# A minibinder for A-type ATP synthase subunit F

The target is archaeal A-type ATP synthase subunit F.

Target sequence: MELAVVGDGEFVTGFRLAGIRKVYEVNGNGLEDAVKSILEDPKVGILIMHENDLNKLPEILRKKLNESVEPTVVTLGGTGESSNLREKIKQSVGVDLWK

Starting binder: SAVEALLIVMLALLIALKKLKKRGNRRKAREVKSRLRSLISRVSRIVKSESEETRNIFNKLAAAIRAEL

The predicted pose of the binder on its target:
Amino acid sequence: MELAVVGDGEFVTGFRLAGIRKVYEVNGNGLEDAVKSILEDPKVGILIMHENDLNKLPEILRKKLNESVEPTVVTLGGTGESSNLREKIKQSVGVDLWK
Amino acid sequence: SAVEALLIVMLALLIALKKLKKRGNRRKAREVKSRLRSLISRVSRIVKSESEETRNIFNKLAAAIRAEL
Repeated sequence: MELAVVGDGEFVTGFRLAGIRKVYEVNGNGLEDAVKSILEDPKVGILIMHENDLNKLPEILRKKLNESVEPTVVTLGGTGESSNLREKIKQSVGVDLWK
Repeated sequence: SAVEALLIVMLALLIALKKLKKRGNRRKAREVKSRLRSLISRVSRIVKSESEETRNIFNKLAAAIRAEL
């Protein structure tokens, strides 16, 4: 199975560096079409996206992604950029690893 | 920075692993574990030149990942 990531340039850059090949960079209108394309790709087993982008999608598509088993959808929560890395981890894992 | 971006990837894969394990998807979970092992090894080498704060973030995240492997 392959991993796919969808998001803006700042979000997807790290995934490119980690060697993920199915990168869907969207910088405006294109998120819905990208997500639909990923859902139709039988090789994609995991889809990674930001929670904010998930929340921008129409309710029908949001529910489909939340219930999806193939692909398994992973959302990263939290606010801001790298300056909030600790907060992103706390919100996503449910605990603060730094205390 | 490149290291911070890779730390976010480590977080994303940890979340994926926890979700796959909860769903009982052993095949995908095994593949994610393999990717995490490789990524931890790579990041551990490049994080040595980073600030103490960045190294601490890596160490905490890596420990959380290893608990799931």

All structures and binding effects described here come from computational prediction, not laboratory measurement.

## The first helix and its neighbours

The variant with binder mutations Ala5Pro, Ala12Pro, Glu31Leu and Leu61Ala shows a large decrease in predicted affinity. In the parent, the best design so far, Ala12 sits against target Phe15, Ile48 and Leu76, and Glu31 against target Met1, while Ala5 and Leu61 only graze the target. The variant has no reliably modelled binding position. Proline lacks a backbone hydrogen-bond donor, so two in helix 1 plausibly disrupt it, although no mutation is tested alone.

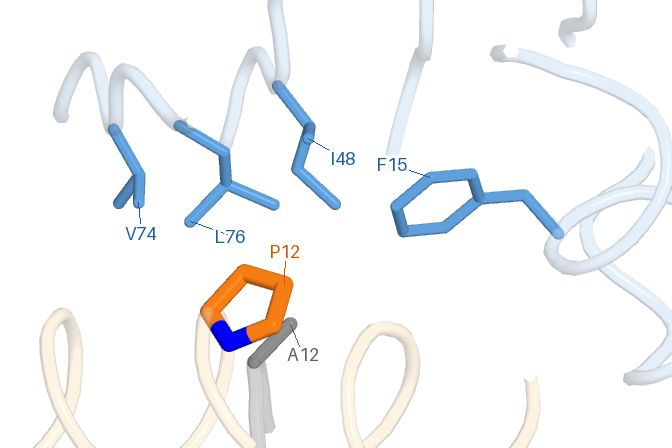
Ala12Pro beside target Phe15, Ile48, Val74 and Leu76, with the old side chain gray, the new one orange and target residues blue. In every panel, a dashed line is a polar contact in that particular model; some don't hold up in repeat predictions, and the text doesn't count them.

With Glu31Tyr and Asn56Phe, the binder is predicted to bind much more tightly. In helix 2, Tyr31 keeps the contact with target Met1 and reaches Leu3 as well. In helix 3, Phe56 lies against target Leu97 and Trp98, where asparagine had no lasting contact. Both rings cover nonpolar surface, which may explain the gain, and binder Ala16 and Lys28 also add contacts. This variant becomes the parent.

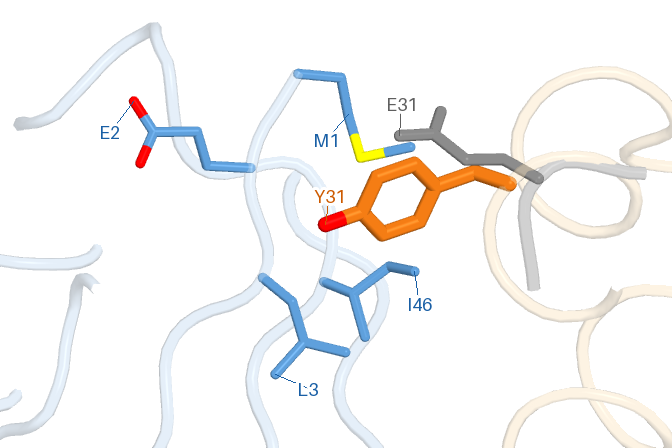
Glu31Tyr with target Met1, Glu2, Leu3 and Ile46.

The Leu11Thr, Val43Thr variant's predicted affinity probably sinks below the parent's. Leu11 in helix 1 touches target Leu76 and Ile89; the shorter, more polar threonine keeps Ile89 but exchanges Leu76 for Ser92. Position 43 in helix 2 stays off the target. Lost nonpolar contact or a less stable binder fold could be responsible.

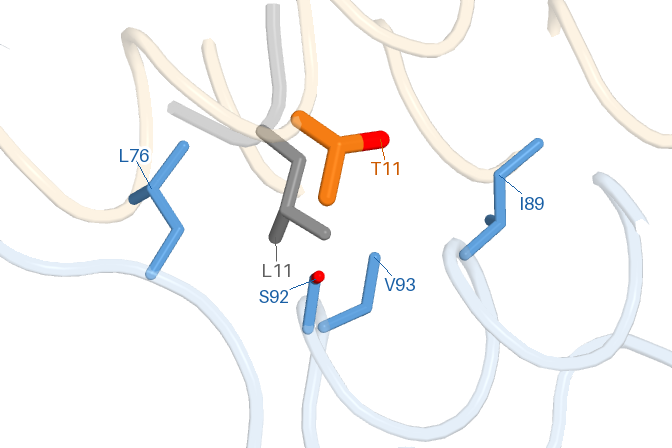
Leu11Thr with target Leu76, Ile89, Ser92 and Val93.

Predicted affinity is maintained in the Ile8Phe, Leu11Met, Ala12Tyr, Arg27Asp variant, so the parent stays. Phe8 keeps target Leu85 and swaps Ile89 for Lys88, while Met11 leaves Leu76 and adds Ser92 and Val93. Tyr12 keeps target Phe15 and trades Ile48 for Phe11 and Leu76. Position 27 skims target Met1 with either charge. This face of helix 1 seems to accommodate larger side chains by rearranging its contacts.

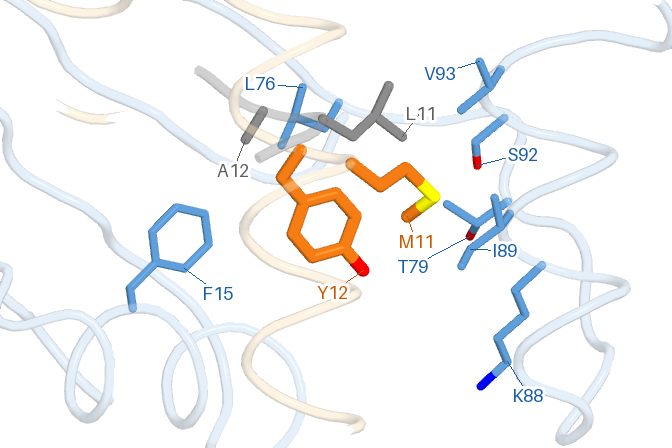
Leu11Met and Ala12Tyr among target Phe15, Leu76, Thr79, Lys88, Ile89, Ser92 and Val93.

## Around target Glu70 and the hydrophobic face

Combining Ser1Arg, Leu20Lys, Lys28Arg and Lys60Ala gives much looser predicted binding. In the parent, Lys28 of helix 2 forms a salt bridge with target Glu70 and hydrogen bonds to Thr72 and the backbones of Gly45 and Val69. Arg28 retains only the Glu70 interaction. Lys20 leaves target Thr72, where leucine rested, for Glu70 and the Val69 backbone. Arg1 brushes target Gly14, and Ala60 adds target Trp98 to its Leu97 contact. The binder shifts on the target, suggesting that an extra salt bridge cannot replace the network around Lys28.

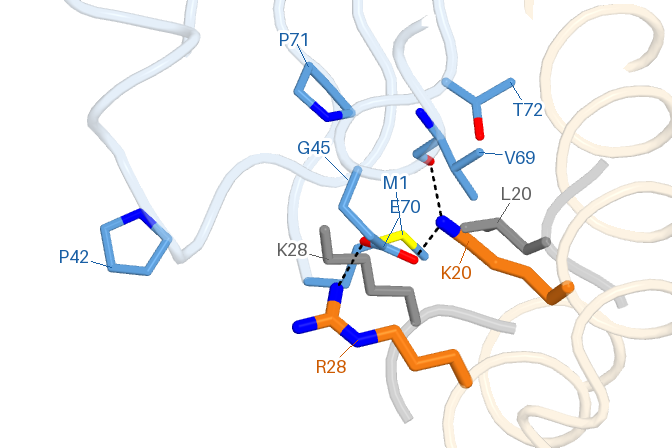
Lys28Arg and Leu20Lys near target Met1, Gly45, Val69, Glu70 and Thr72.

The predicted affinity of the Leu11Ile, Tyr31Asp, Ile46Leu, Phe56Asp variant probably stays level with the parent's, and it is not adopted. Ile11 keeps target Ile89 and trades Leu76 for Val93, while position 46 remains off the interface. Asp31 touches only target Met1, and Asp56 replaces nonpolar contact with a hydrogen bond to target Trp98. Neither aromatic ring is therefore indispensable. New contacts from binder Val9, Arg23 and Arg35 may compensate.

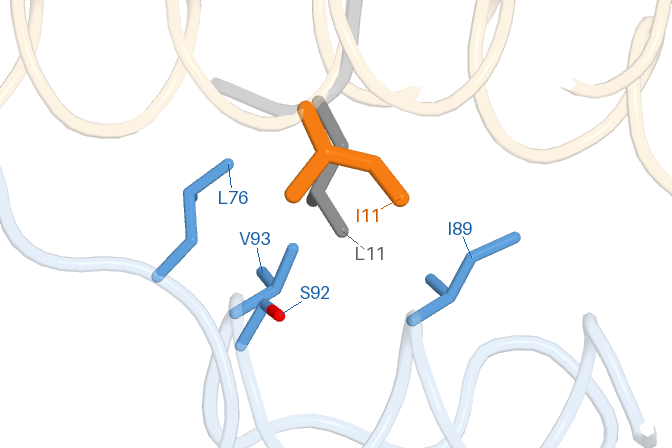
Leu11Ile with target Leu76, Ile89, Ser92 and Val93.

Ala16Ser with Leu20Gln decreases predicted affinity. Both put polar groups into helix 1 where it faces a target strand. Position 16 moves from target Val74 to Ile46 and Thr72, and Gln20 gives up Thr72 for glancing contact with Val69 and Glu70. The binder shifts again, so the nonpolar originals may help keep the helix in register.

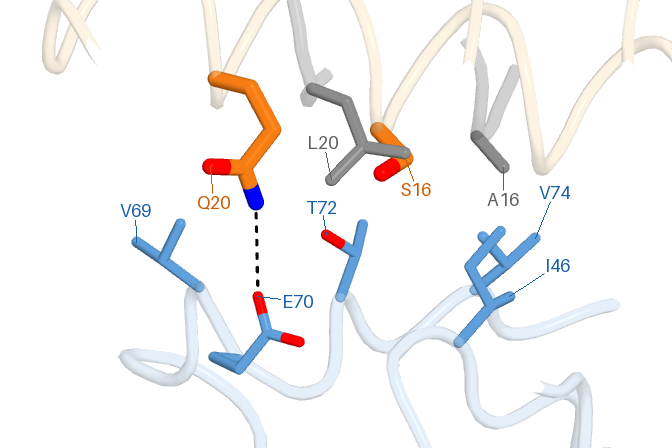
Ala16Ser and Leu20Gln with target Ile46, Val69, Glu70, Thr72 and Val74.

## Contacts from target Phe15 to the C-terminal tail

Val9Pro with Ile57Val is predicted to tighten binding, and both are carried forward. Pro9 retains valine's contacts with target Gly14 and Phe15 and adds Ala18, while neighbouring binder Ile8 gains target Phe15. In helix 3, Val57 meets target Ile89 and Lys90, where isoleucine only grazed Ile89. Proline usually strains a helix, but here its compact ring may fit the target's small glycine and alanine. Either mutation could account for the gain.

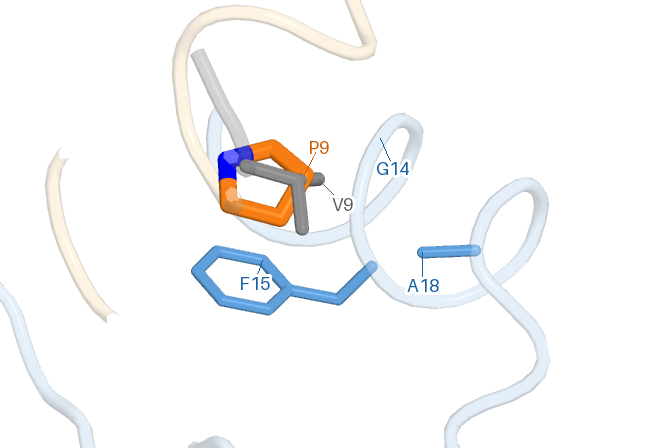
Val9Pro against target Gly14, Phe15 and Ala18.

The Ile15Leu, Arg42Phe variant probably matches the parent in predicted affinity and is set aside. Leu15 in helix 1 keeps target Leu76 but loses Val74. In helix 2, Arg42 hydrogen bonds to the backbone of target Leu17, which phenylalanine can only brush. Neither lost interaction appears essential.

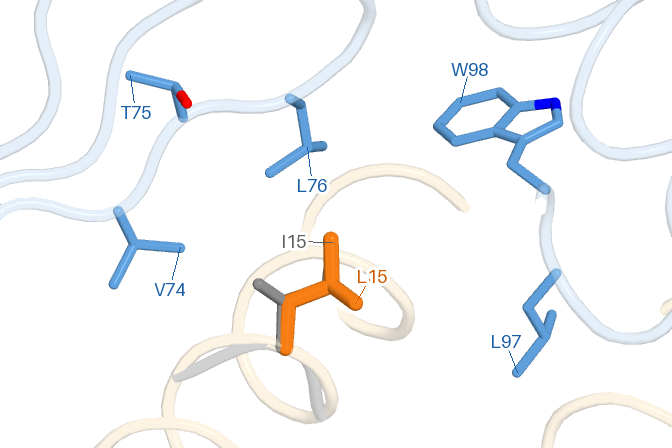
Ile15Leu with target Val74, Thr75, Leu76, Leu97 and Trp98.

Predicted affinity falls with Ile8Ala, Ile15Leu, Leu20Arg and Ala64Val. Ala8 keeps target Phe15 but loses Phe11, Leu15 keeps Val74 but loses Leu76, and Val64 gains Leu97. Arg20 forms a salt bridge with target Glu70 and hydrogen bonds to Thr72 and the Gly45 backbone, while binder Lys28 loses those same hydrogen bonds. Arginine thus seems to displace an existing partner, and the smaller side chain at 8 may add to the cost.

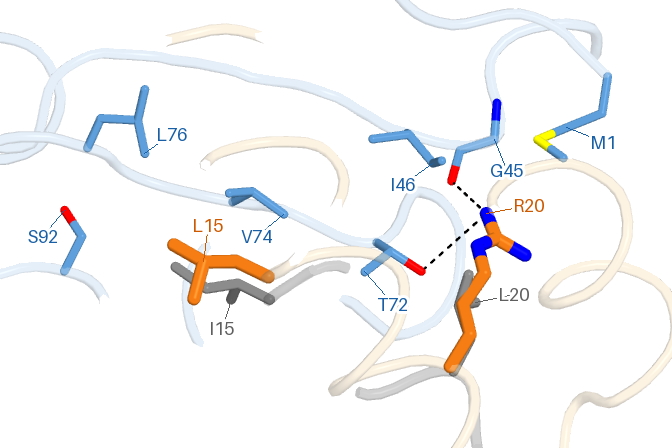
Leu20Arg and Ile15Leu with target Met1, Gly45, Ile46, Thr72, Val74, Leu76 and Ser92.

With Ile15Leu and Phe56Asn, modelled binding is about as tight as that of the parent, which is retained. Leu15 holds target Leu76 and releases Val74. Phe56 has no persistent target contact in this parent, nor does asparagine, which may be why the reversion makes little difference.

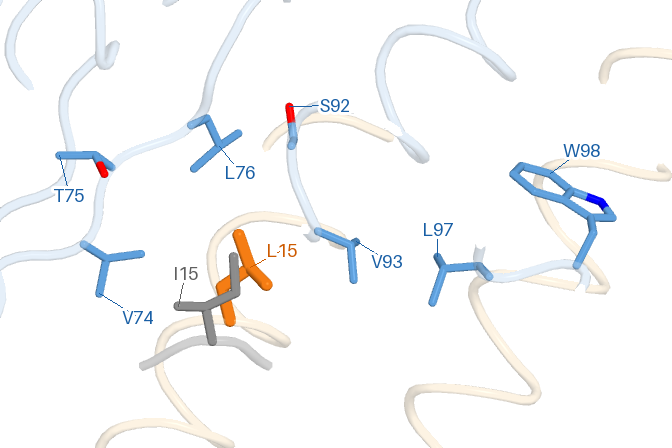
Ile15Leu near target Val74, Leu76, Ser92, Val93, Leu97 and Trp98.

The predicted affinity of the Leu11Thr, Ile15Leu, Arg42Phe, Ala64Ile variant probably rises above the parent's, and all four mutations are carried forward. Thr11 trades leucine's contacts with target Leu76 and Ser92 for light ones, while Leu15 now spans both and leaves Val74. Phe42 gives up the hydrogen bond to target Leu17, and Ile64 just reaches Leu97. Elsewhere, binder Glu4, Glu53 and Phe56 gain target Leu85, Trp98 and Lys99, respectively.

Ile15Leu with Arg42Phe was neutral earlier, which points to position 11, position 64 or the combination. Yet Leu11Thr also appeared in a weaker variant, so its effect may depend on its surroundings. The mutated residues' own contacts do not clearly explain the gain.

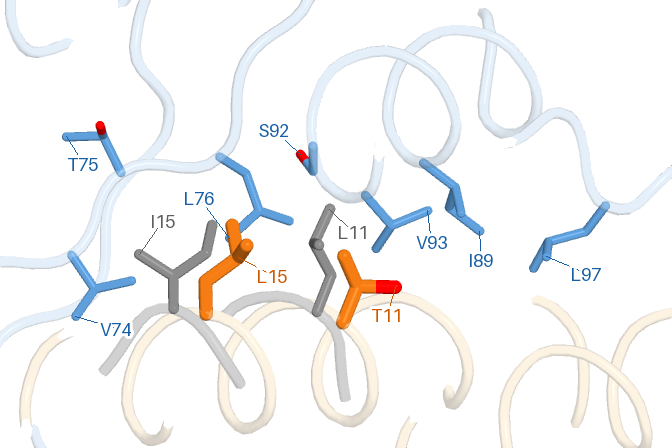
Ile15Leu and Leu11Thr with target Val74, Leu76, Ile89, Ser92, Val93 and Leu97.

## Helix 1 against the target's helices and sheet

The Pro9Asp, Tyr31His variant loses a great deal of predicted affinity. Asp9 gains a hydrogen bond to the backbone of target Phe15 but loses Ala18, and binder Ile8 comes away from target Phe11 and Phe15. His31 keeps target Met1 and loses Leu3. Since an earlier variant tolerated that loss at 31, the likelier cause is a charge placed on the nonpolar patch at 9.

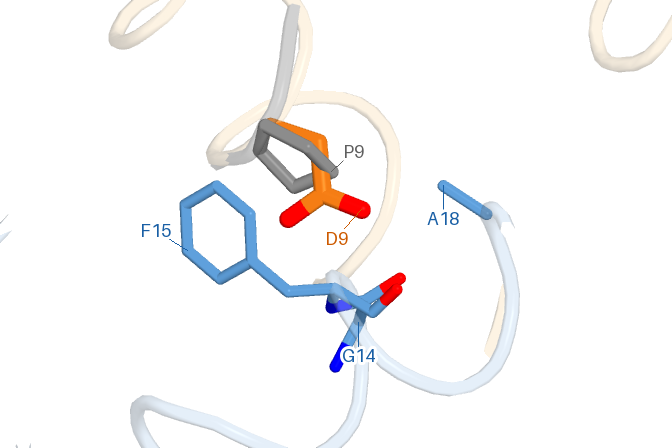
Pro9Asp against target Gly14, Phe15 and Ala18.

Leu7Phe with Leu14Trp is predicted to bind much like the parent, which stays in place. Phe7 touches target Ile89 and Trp98, as leucine did, and Trp14 firms up a faint contact with Val93. Binder Ile8 gains contacts while Glu4, Leu15 and Phe56 lose some, so the added bulk seems only to redistribute the interface.

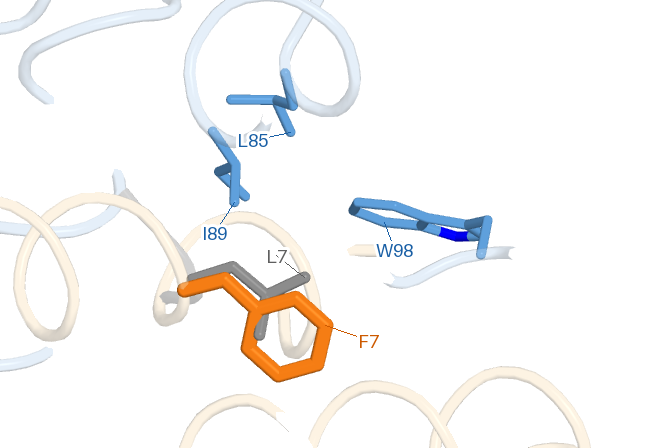
Leu7Phe with target Leu85, Ile89 and Trp98.

For Leu6Gln with Lys60Met, predicted affinity probably drops below the parent's. Leu6 covers target Gly14, Leu17 and Ala18, whereas glutamine holds only Gly14, hydrogen bonding to its backbone. In helix 3, Met60 loses both lysine's contact with target Leu97 and its hydrogen bond to the Lys99 backbone. Either loss could matter.

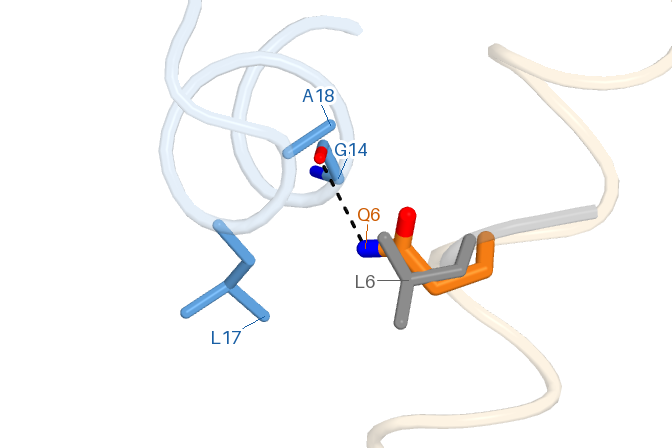
Leu6Gln with target Gly14, Leu17 and Ala18.

Predicted affinity decreases sharply with Leu6Lys and Leu39Asn. Lys6 still reaches target Leu17 and Ala18 and hydrogen bonds to the Leu17 backbone, but leaves Gly14. In helix 2, Asn39 only skims target Ala18, on which leucine rested. Both mutations bring polar groups to the same nonpolar patch, and the new hydrogen bonds probably do not repay the cost of shedding water.

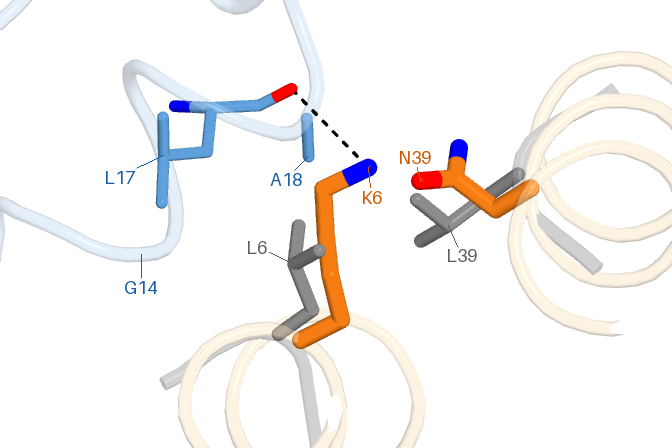
Leu6Lys and Leu39Asn around target Gly14, Leu17 and Ala18.

Leu13Met with Leu15Trp loosens predicted binding. Met13 keeps target Leu3 and adds Ile20, and Trp15 touches target Leu76 and Ser92 just as leucine did. Binder Tyr31 loses target Leu3, and Phe56 loses Lys99. The contacts offer no clear explanation, though tryptophan may crowd a site that accepts isoleucine or leucine.

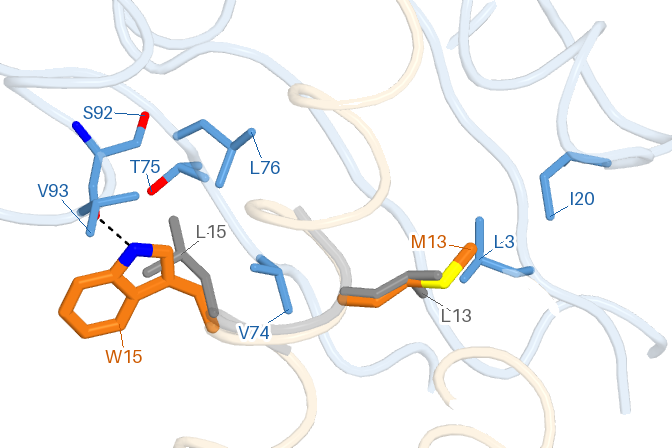
Leu15Trp and Leu13Met with target Leu3, Ile20, Val74, Leu76, Ser92 and Val93.

## The resulting interface

The best design overall carries Val9Pro, Leu11Thr, Ile15Leu, Glu31Tyr, Arg42Phe, Asn56Phe, Ile57Val and Ala64Ile. It is predicted to bind far better than the starting binder, with a confidently modelled interface.

Final sequence: SAVEALLIPMTALLLALKKLKKRGNRRKARYVKSRLRSLISFVSRIVKSESEETRFVFNKLAAIIRAEL

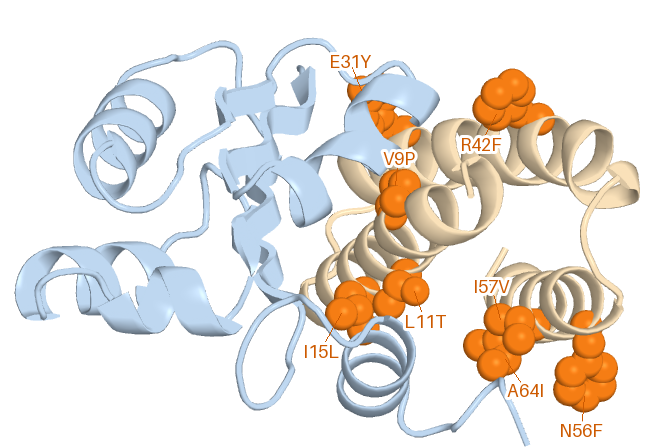
The final complex, with the target pale blue, the binder pale orange and side chains that differ from the start as orange spheres.

## What the target favors

The predictions favor a largely nonpolar face on binder helix 1. Leu6 and a compact Pro9 cover the target's Gly14 to Ala18 patch, supported by Leu39 from helix 2. Ile8 and Ala12 meet target Phe15, and leucine or isoleucine suits position 15 beside target Leu76. Ala16 and Leu20 lie along target Val74 and Thr72.

The preferred polar anchor is binder Lys28, linking target Gly45, Glu70 and Thr72, with nearby Lys19 and Arg23 hydrogen bonding to the target backbone. Tyr31 covers target Met1 and Leu3, while Phe56, Val57 and Lys60 engage the target's Leu97 to Lys99 tail. The aromatics at 31 and 56 arrive with a large predicted gain but are replaceable in some combinations.

The predictions disfavor variants with polar or charged residues at binder positions 6, 9, 16, 20 and 39, even when these make new hydrogen bonds or salt bridges. They also argue against disturbing Lys28, placing prolines at 5 and 12, or using tryptophan at 15. Each of these preferences is inferred from variants with several mutations.